# Side-chain replacements in a minibinder against YwzG

The target was the bacterial DNA-binding protein YwzG.

Target sequence: MPKPKNDVLQGTLTLLVLRALEAAGPLHGYAITSHIQRVSADLLRVEEGSLYPALHRMEDEGWLRSAWGTTEKNRQARFYSLTAEGRRQLGVERESWARLTKGVGRALRYT

Starting binder sequence: SDEDEEVVRVLLAIAIYLLAFMSDMDEEERKEARRIVAEMGEVVEENKDLSPEFRKKAIEILEAIARKLAEN

The predicted pose of the binder on its target:
Amino acid sequence: MPKPKNDVLQGTLTLLVLRALEAAGPLHGYAITSHIQRVSADLLRVEEGSLYPALHRMEDEGWLRSAWGTTEKNRQARFYSLTAEGRRQLGVERESWARLTKGVGRALRYT
Amino acid sequence: SDEDEEVVRVLLAIAIYLLAFMSDMDEEERKEARRIVAEMGEVVEENKDLSPEFRKKAIEILEAIARKLAEN
């Protein structure tokens, strides 16, 4: 039976990207990873090789939109922001994680 | 074992979810989050089938998250 590792990891990354853009968007890619590292107290690192495929998929799903802009260092970068559907998807992700958390919390309590 | 480590990785992902959204939690939700993370730490500590290095790292992460949840 294959591990559901990719689904969990992808779902976690999706959640964190949506949360970062909700809290601080629009953000370019380095700003997204920096935000995630900061709010996780450096417990999380998101590699660029994982981030950009996720951003492309999320944009294809209609959850994000992007536009070119200029960074603080005067460089061109794509800035991502949430769409209305992206905000709805964030709610779906939060609810899913909240249900998993409740189930695990109950299991831990009675072990 | 690889299965035990995968379970712990799921526990860590949940703990990170709790940390990422702690600012949206009320007092009761935050108390429950702290309880859950504390119990995760106990489960990890008691699992001697985990490699010592992986167990130590997981406990360090869970303790760091527990401290952050308690600060707010």

All structures and effects on binding described here came from computation, not from measurement.

## Tyr17→Val + Ser23→Ala

Computed binding went down sharply with Tyr17→Val + Ser23→Ala in the binder. Tyr17 had lain against target Leu15, Trp97 and Ala98, whereas the short valine reached only Trp97. Alanine could not keep the serine's hydrogen bond to target Arg19, and the backbone bond from binder Ala20 to that arginine also disappeared. Either replacement could have been responsible. The starting sequence remained the working design.

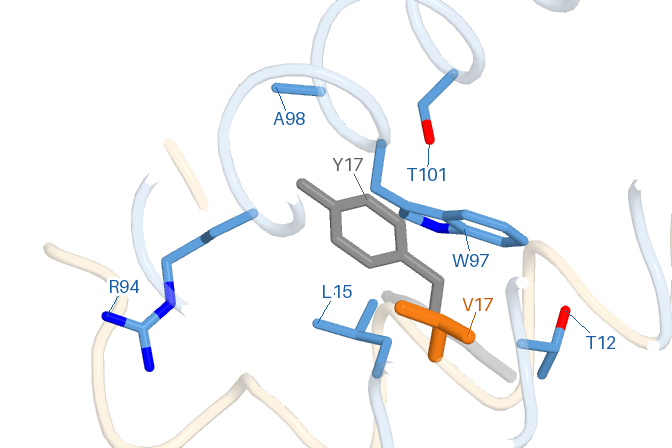
Tyr17→Val, with the old side chain in gray, the new one in orange, and target residues including Leu15, Trp97 and Ala98 in blue. Only one of the repeated predictions is pictured each time, with dashes for its possible hydrogen bonds; some don't hold up in repeat predictions, and the text doesn't count them.

## Tyr17→His + Ala20→Pro

The pair Tyr17→His + Ala20→Pro was predicted to be severely damaging and was discarded. This candidate could not be placed reliably on the target, so its contacts were unknown. Histidine offers less hydrophobic surface than tyrosine, and proline may have distorted the first helix where its backbone met target Arg19.

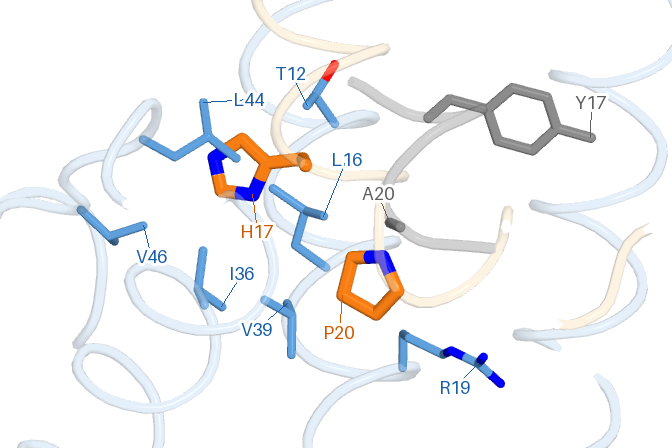
Tyr17→His + Ala20→Pro laid onto the earlier design's pose, near target Thr12, Leu16 and Arg19.

## Leu11→Phe + Val43→Tyr

With Leu11→Phe + Val43→Tyr, computed binding went up. Binder Leu11 had only grazed target Val104, but phenylalanine rested against both Val104 and Leu108. Tyr43, in the binder's second helix, kept the valine's contact with target Leu108. The larger rings probably covered this hydrophobic patch more fully, although their contributions were not separated. Both entered the working design.

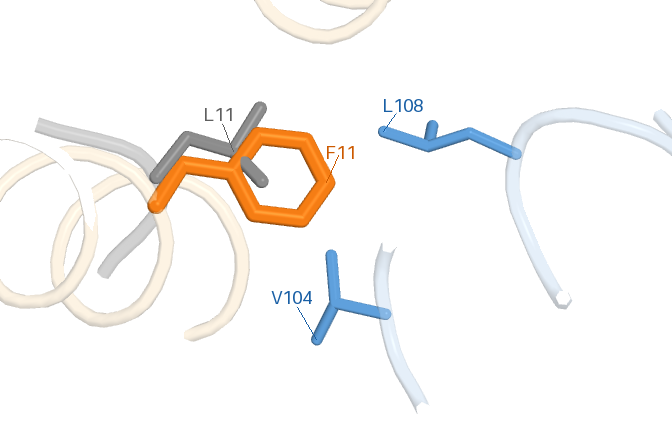
Leu11→Phe beside target Val104 and Leu108.

## Arg9→Gln + Phe11→Met

Combining Arg9→Gln + Phe11→Met was predicted to be damaging. Glutamine gained a contact with target Lys5, while methionine held target Leu108 but lost Val104. A flexible chain may have bridged those two residues less well than a flat ring. Neither replacement was kept.

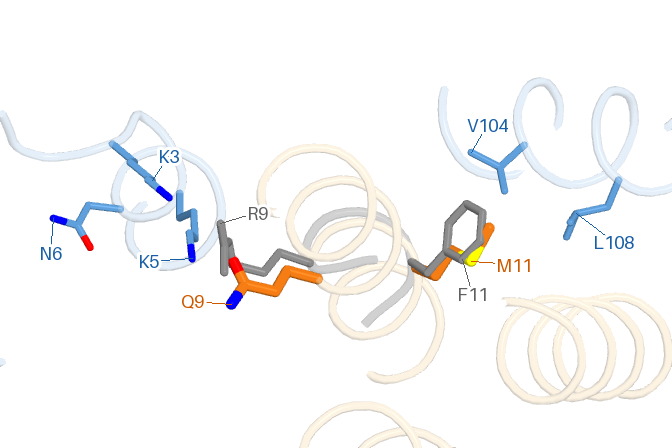
Arg9→Gln + Phe11→Met with target Lys5, Val104 and Leu108.

## Ile65→Thr

Ile65→Thr, in the binder's third helix, was predicted to be advantageous and was carried forward. The local contacts did not explain this, since threonine largely gave up the isoleucine's packing against target Leu43. Elsewhere, binder Val10 met target Leu100 and binder Met40 met target Val104, so the binder may have settled a little differently.

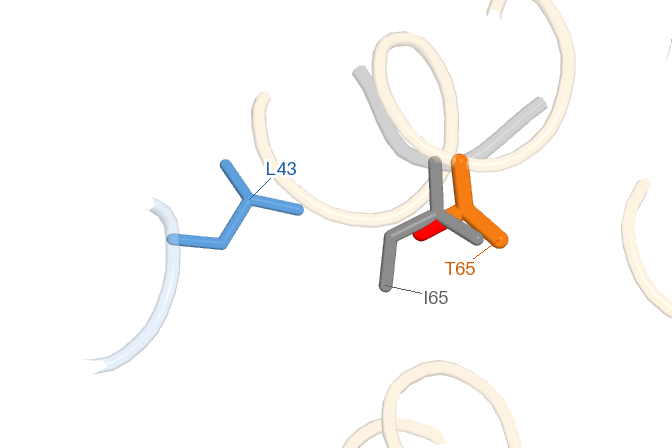
Ile65→Thr next to target Leu43.

## Phe21→Leu

The single replacement Phe21→Leu sent computed binding far down and was dropped. The ring had nestled among target Leu15, Arg19 and Arg94, and without it no dependable bound arrangement emerged. Hydrophobicity alone seemed insufficient here, perhaps because a broad aromatic face suits arginine side chains better than a branched one does.

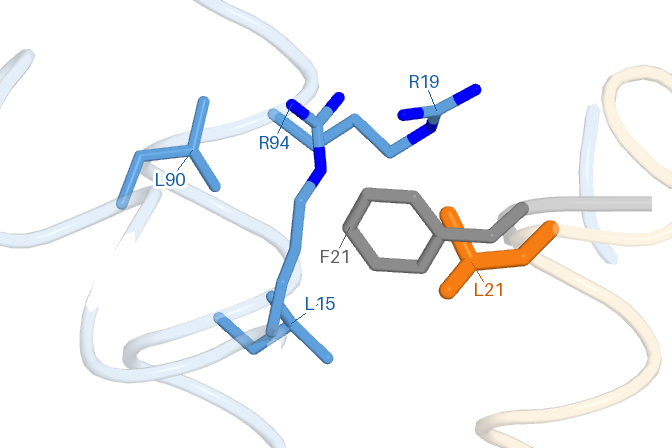
Phe21→Leu among target Leu15, Arg19, Leu90 and Arg94.

## Arg9→Asn + Glu39→Phe

Arg9→Asn + Glu39→Phe was predicted to be tolerated, without enough difference to change the working design. Asparagine lay against target Lys5 and Val8, and phenylalanine added target Arg109 to the existing Leu108 contact. Two losses may have offset these gains: binder Val10 left target Leu100, and binder Ala64 left target Leu43.

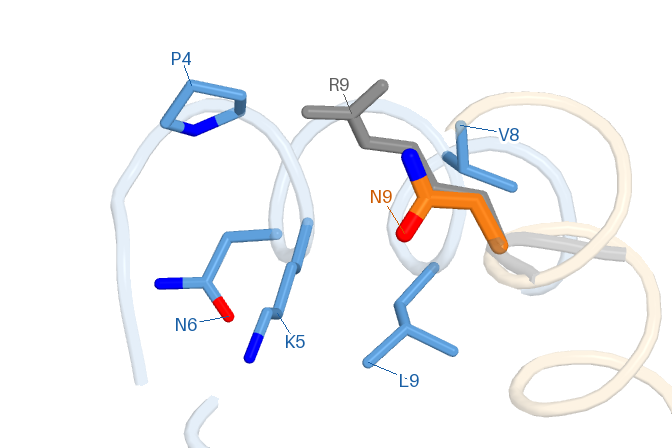
Arg9→Asn near target Lys5, Val8 and Leu9.

## Arg9→Gln

Computed binding held about level with Arg9→Gln alone, so arginine stayed. It had merely brushed target Val8 and Leu9, and glutamine still brushed Val8. This pointed to Phe11→Met as the likelier cause of the earlier paired decline, although the working design had since acquired Thr65.

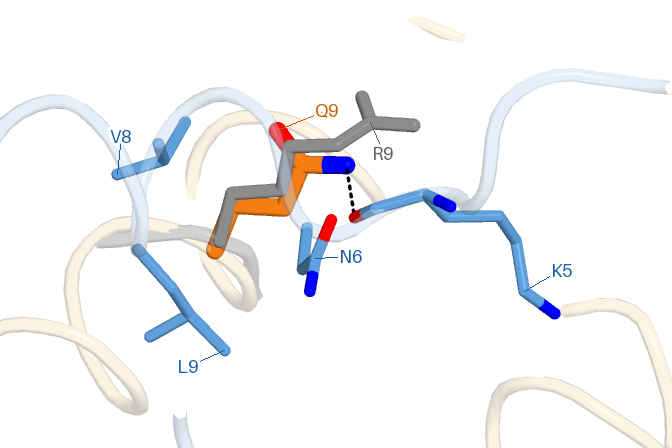
Arg9→Gln alongside target Lys5, Asn6, Val8 and Leu9.

## Ala13→Ser + Ala64→Ile

The candidate carrying Ala13→Ser + Ala64→Ile was predicted to be advantageous and became the working design. Both positions kept their partners, Ser13 against target Trp97 and Ile64 against target Leu43. In addition, binder Arg9 formed a salt bridge with target Asp7, and binder Ile16 reached target Leu43. Fuller burial of that leucine and the new charge pair could have helped, but neither replacement could be credited alone.

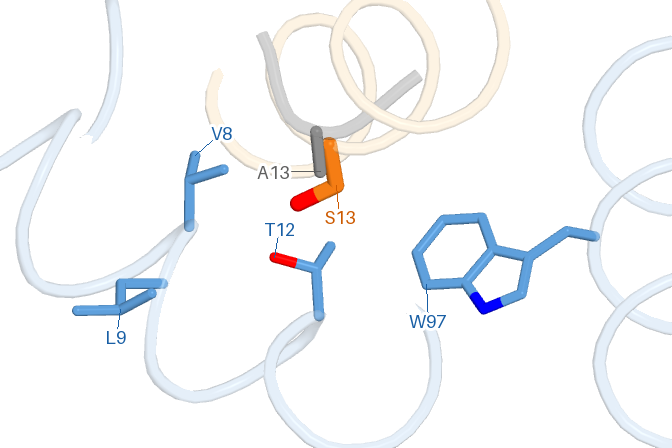
Ala13→Ser with target Val8, Leu9, Thr12 and Trp97.

## Glu39→Arg

The charge reversal Glu39→Arg left computed binding essentially unchanged and was not adopted. Arginine preserved the contact with target Leu108 and also lay against target Arg109. Repulsion between the two positive charges may have cancelled the extra packing.

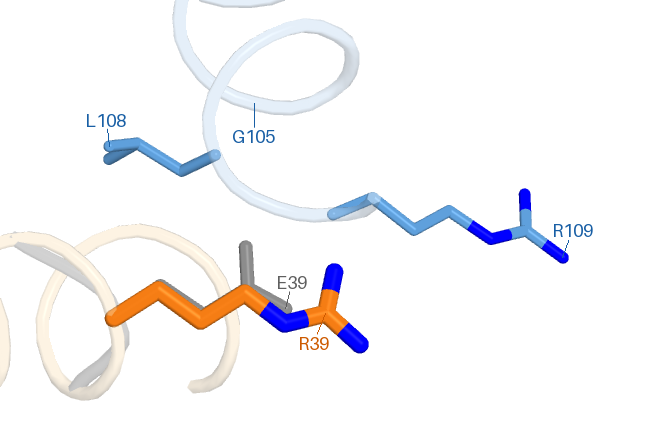
Glu39→Arg facing target Gly105, Leu108 and Arg109.

## Ala20→Glu + Phe54→Trp

Computed binding went down with Ala20→Glu + Phe54→Trp, and the pair was set aside. Glutamate kept the backbone bond to target Arg19 and added a salt bridge to it, a hydrogen bond to target His35, and packing that included target Leu16 and Val39. Tryptophan reached target Asp7 from a previously unengaged position.

However, the salt bridge from binder Arg9 to that aspartate vanished, and binder Ile16 and Leu19 lost target Leu43 and Ser40, respectively. The new contacts may not have repaid those losses or the cost of partly burying a charge.

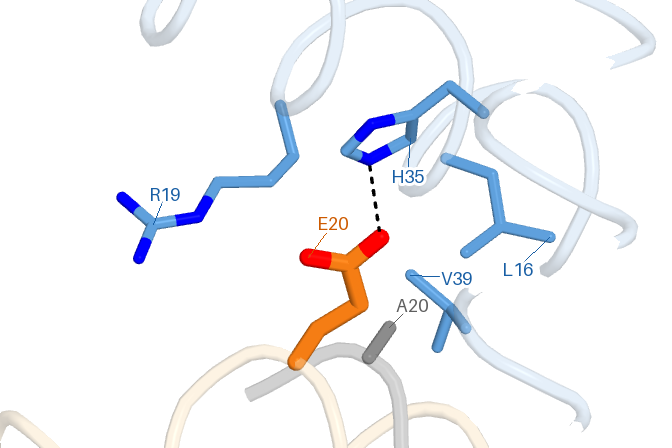
Ala20→Glu amid target Leu16, Arg19, His35 and Val39.

## Arg9→Gln + Leu18→Gly

Together, Arg9→Gln + Leu18→Gly were predicted to be highly damaging and were not retained. Glutamine removed the salt bridge to target Asp7, which had not existed when this replacement was tried alone. Binder Leu18 had only skimmed target Thr101, but glycine tends to destabilize helices. A loosened first helix would fit the loss of packing from binder Ser13 and Ile14 onto target Trp97.

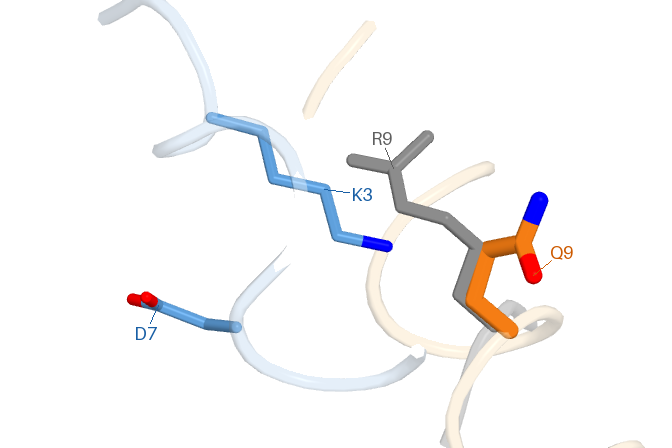
Arg9→Gln near target Lys3 and Asp7.

## Glu45→Ser + Ile59→Thr

Glu45→Ser + Ile59→Thr was predicted to be tolerated, and the working design stood. Neither binder position had a lasting contact with the target before or after, which probably explained the indifference.

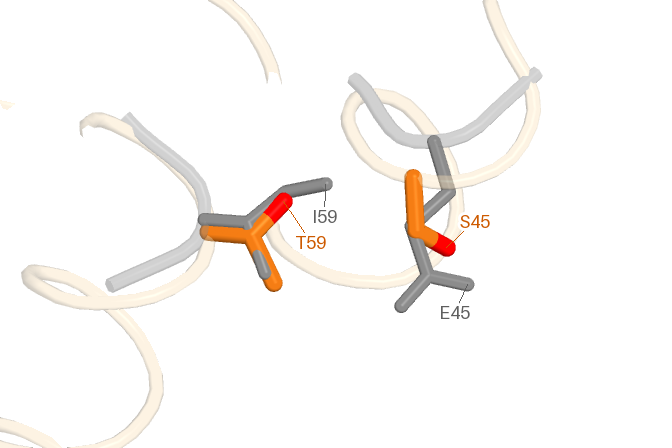
Glu45→Ser + Ile59→Thr, with no target residue close enough to be drawn.

## Leu19→Gln + Glu53→Lys

After Leu19→Gln + Glu53→Lys, computed binding went down, so neither was kept. Binder Leu19 had pressed against target Ser40, while glutamine sat only loosely by target Val39, Ser40 and Ala41. Binder Lys68 also lost target Ala41, and the salt bridge to target Asp7 opened. Binder position 53 had no steady partner in either form, making glutamine the likelier cause.

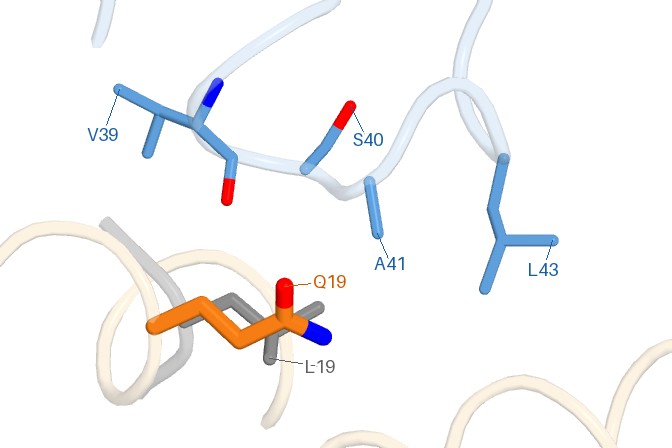
Leu19→Gln beside target Val39, Ser40, Ala41 and Leu43.

## Leu19→Met + Ile36→Thr

Leu19→Met + Ile36→Thr was predicted to be damaging and was left out. Methionine maintained the contact with target Ser40, but threonine touched only target Gly105, where isoleucine had also covered Thr101. Binder Ile16 and Lys68 lost target Leu43 and Ala41, respectively. Poorer packing in either region could have accounted for the result.

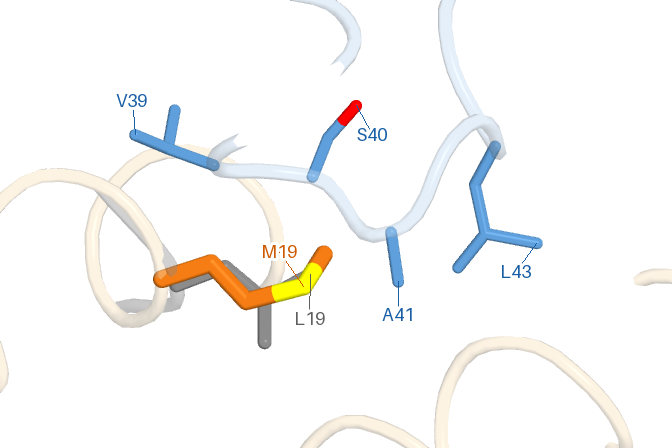
Leu19→Met with target Val39, Ser40, Ala41 and Leu43.

## Glu53→Lys

On its own, Glu53→Lys was predicted to be neutral and was not taken up. Neither side chain engaged the target steadily. Because the working design was the same as for Leu19→Gln + Glu53→Lys, this result implicated the glutamine in that pair's decline.

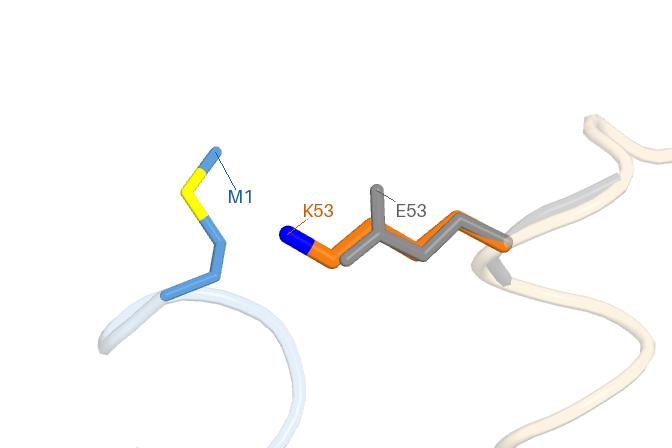
Glu53→Lys with target Met1.

## Ile14→Leu

Computed binding went down with Ile14→Leu, and isoleucine was retained. Both isomers touched target Trp97, Leu100, Thr101 and Val104, yet binder Tyr17 lost target Ala98 and binder Arg9 lost its salt bridge to target Asp7. Moving the side chain's branch point may have shifted how the helix sat.

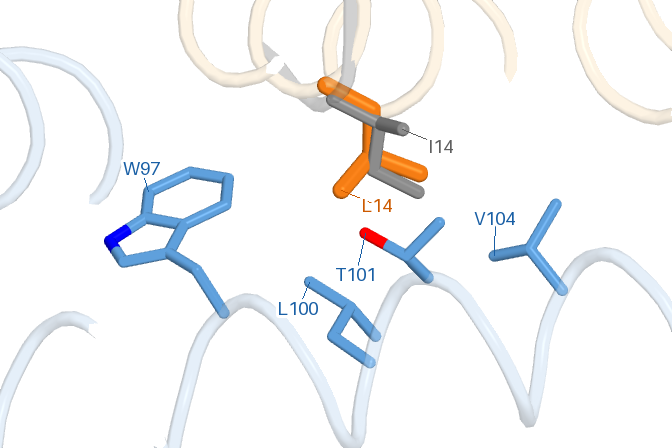
Ile14→Leu among target Trp97, Leu100, Thr101 and Val104.

## Leu11→Phe + Ala13→Ser + Val43→Tyr + Ala64→Ile + Ile65→Thr

The best design overall carried these five replacements. Its computed binding was far above that of the starting binder, and its interface was predicted with confidence.

Final binder sequence: SDEDEEVVRVFLSIAIYLLAFMSDMDEEERKEARRIVAEMGEYVEENKDLSPEFRKKAIEILEITARKLAEN

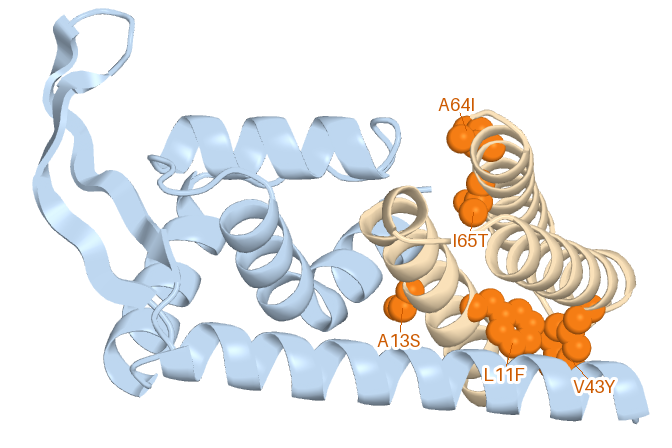
The whole final complex, with the target in pale blue, the binder in pale orange, and side chains that differ from the start as orange spheres.

The predictions favored a binder whose first helix carried most of the interface. That meant a β-branched isoleucine at 14 against target Trp97 and its neighbors, large aromatic rings at 17 and 21 around target Leu15, and leucine at 19 beside target Ser40. Polar contacts framed this core: binder Ser23, Asp24 and the Ala20 backbone held target Arg19, binder Asp24 also paired with target Arg94, and binder Arg9 paired with target Asp7.

On the flanks, the predictions favored aromatic residues at binder positions 11 and 43 together over the target's Val104 and Leu108 patch, binder Ser13 together with Ile64, and threonine at 65. Binder positions 39, 45, 53 and 59 accepted the changes tried. Computed binding suffered in candidates that shrank or removed the key rings, put proline or glycine into the first helix, made position 19 polar, or gained contacts at binder positions 20 and 54 while losing established ones.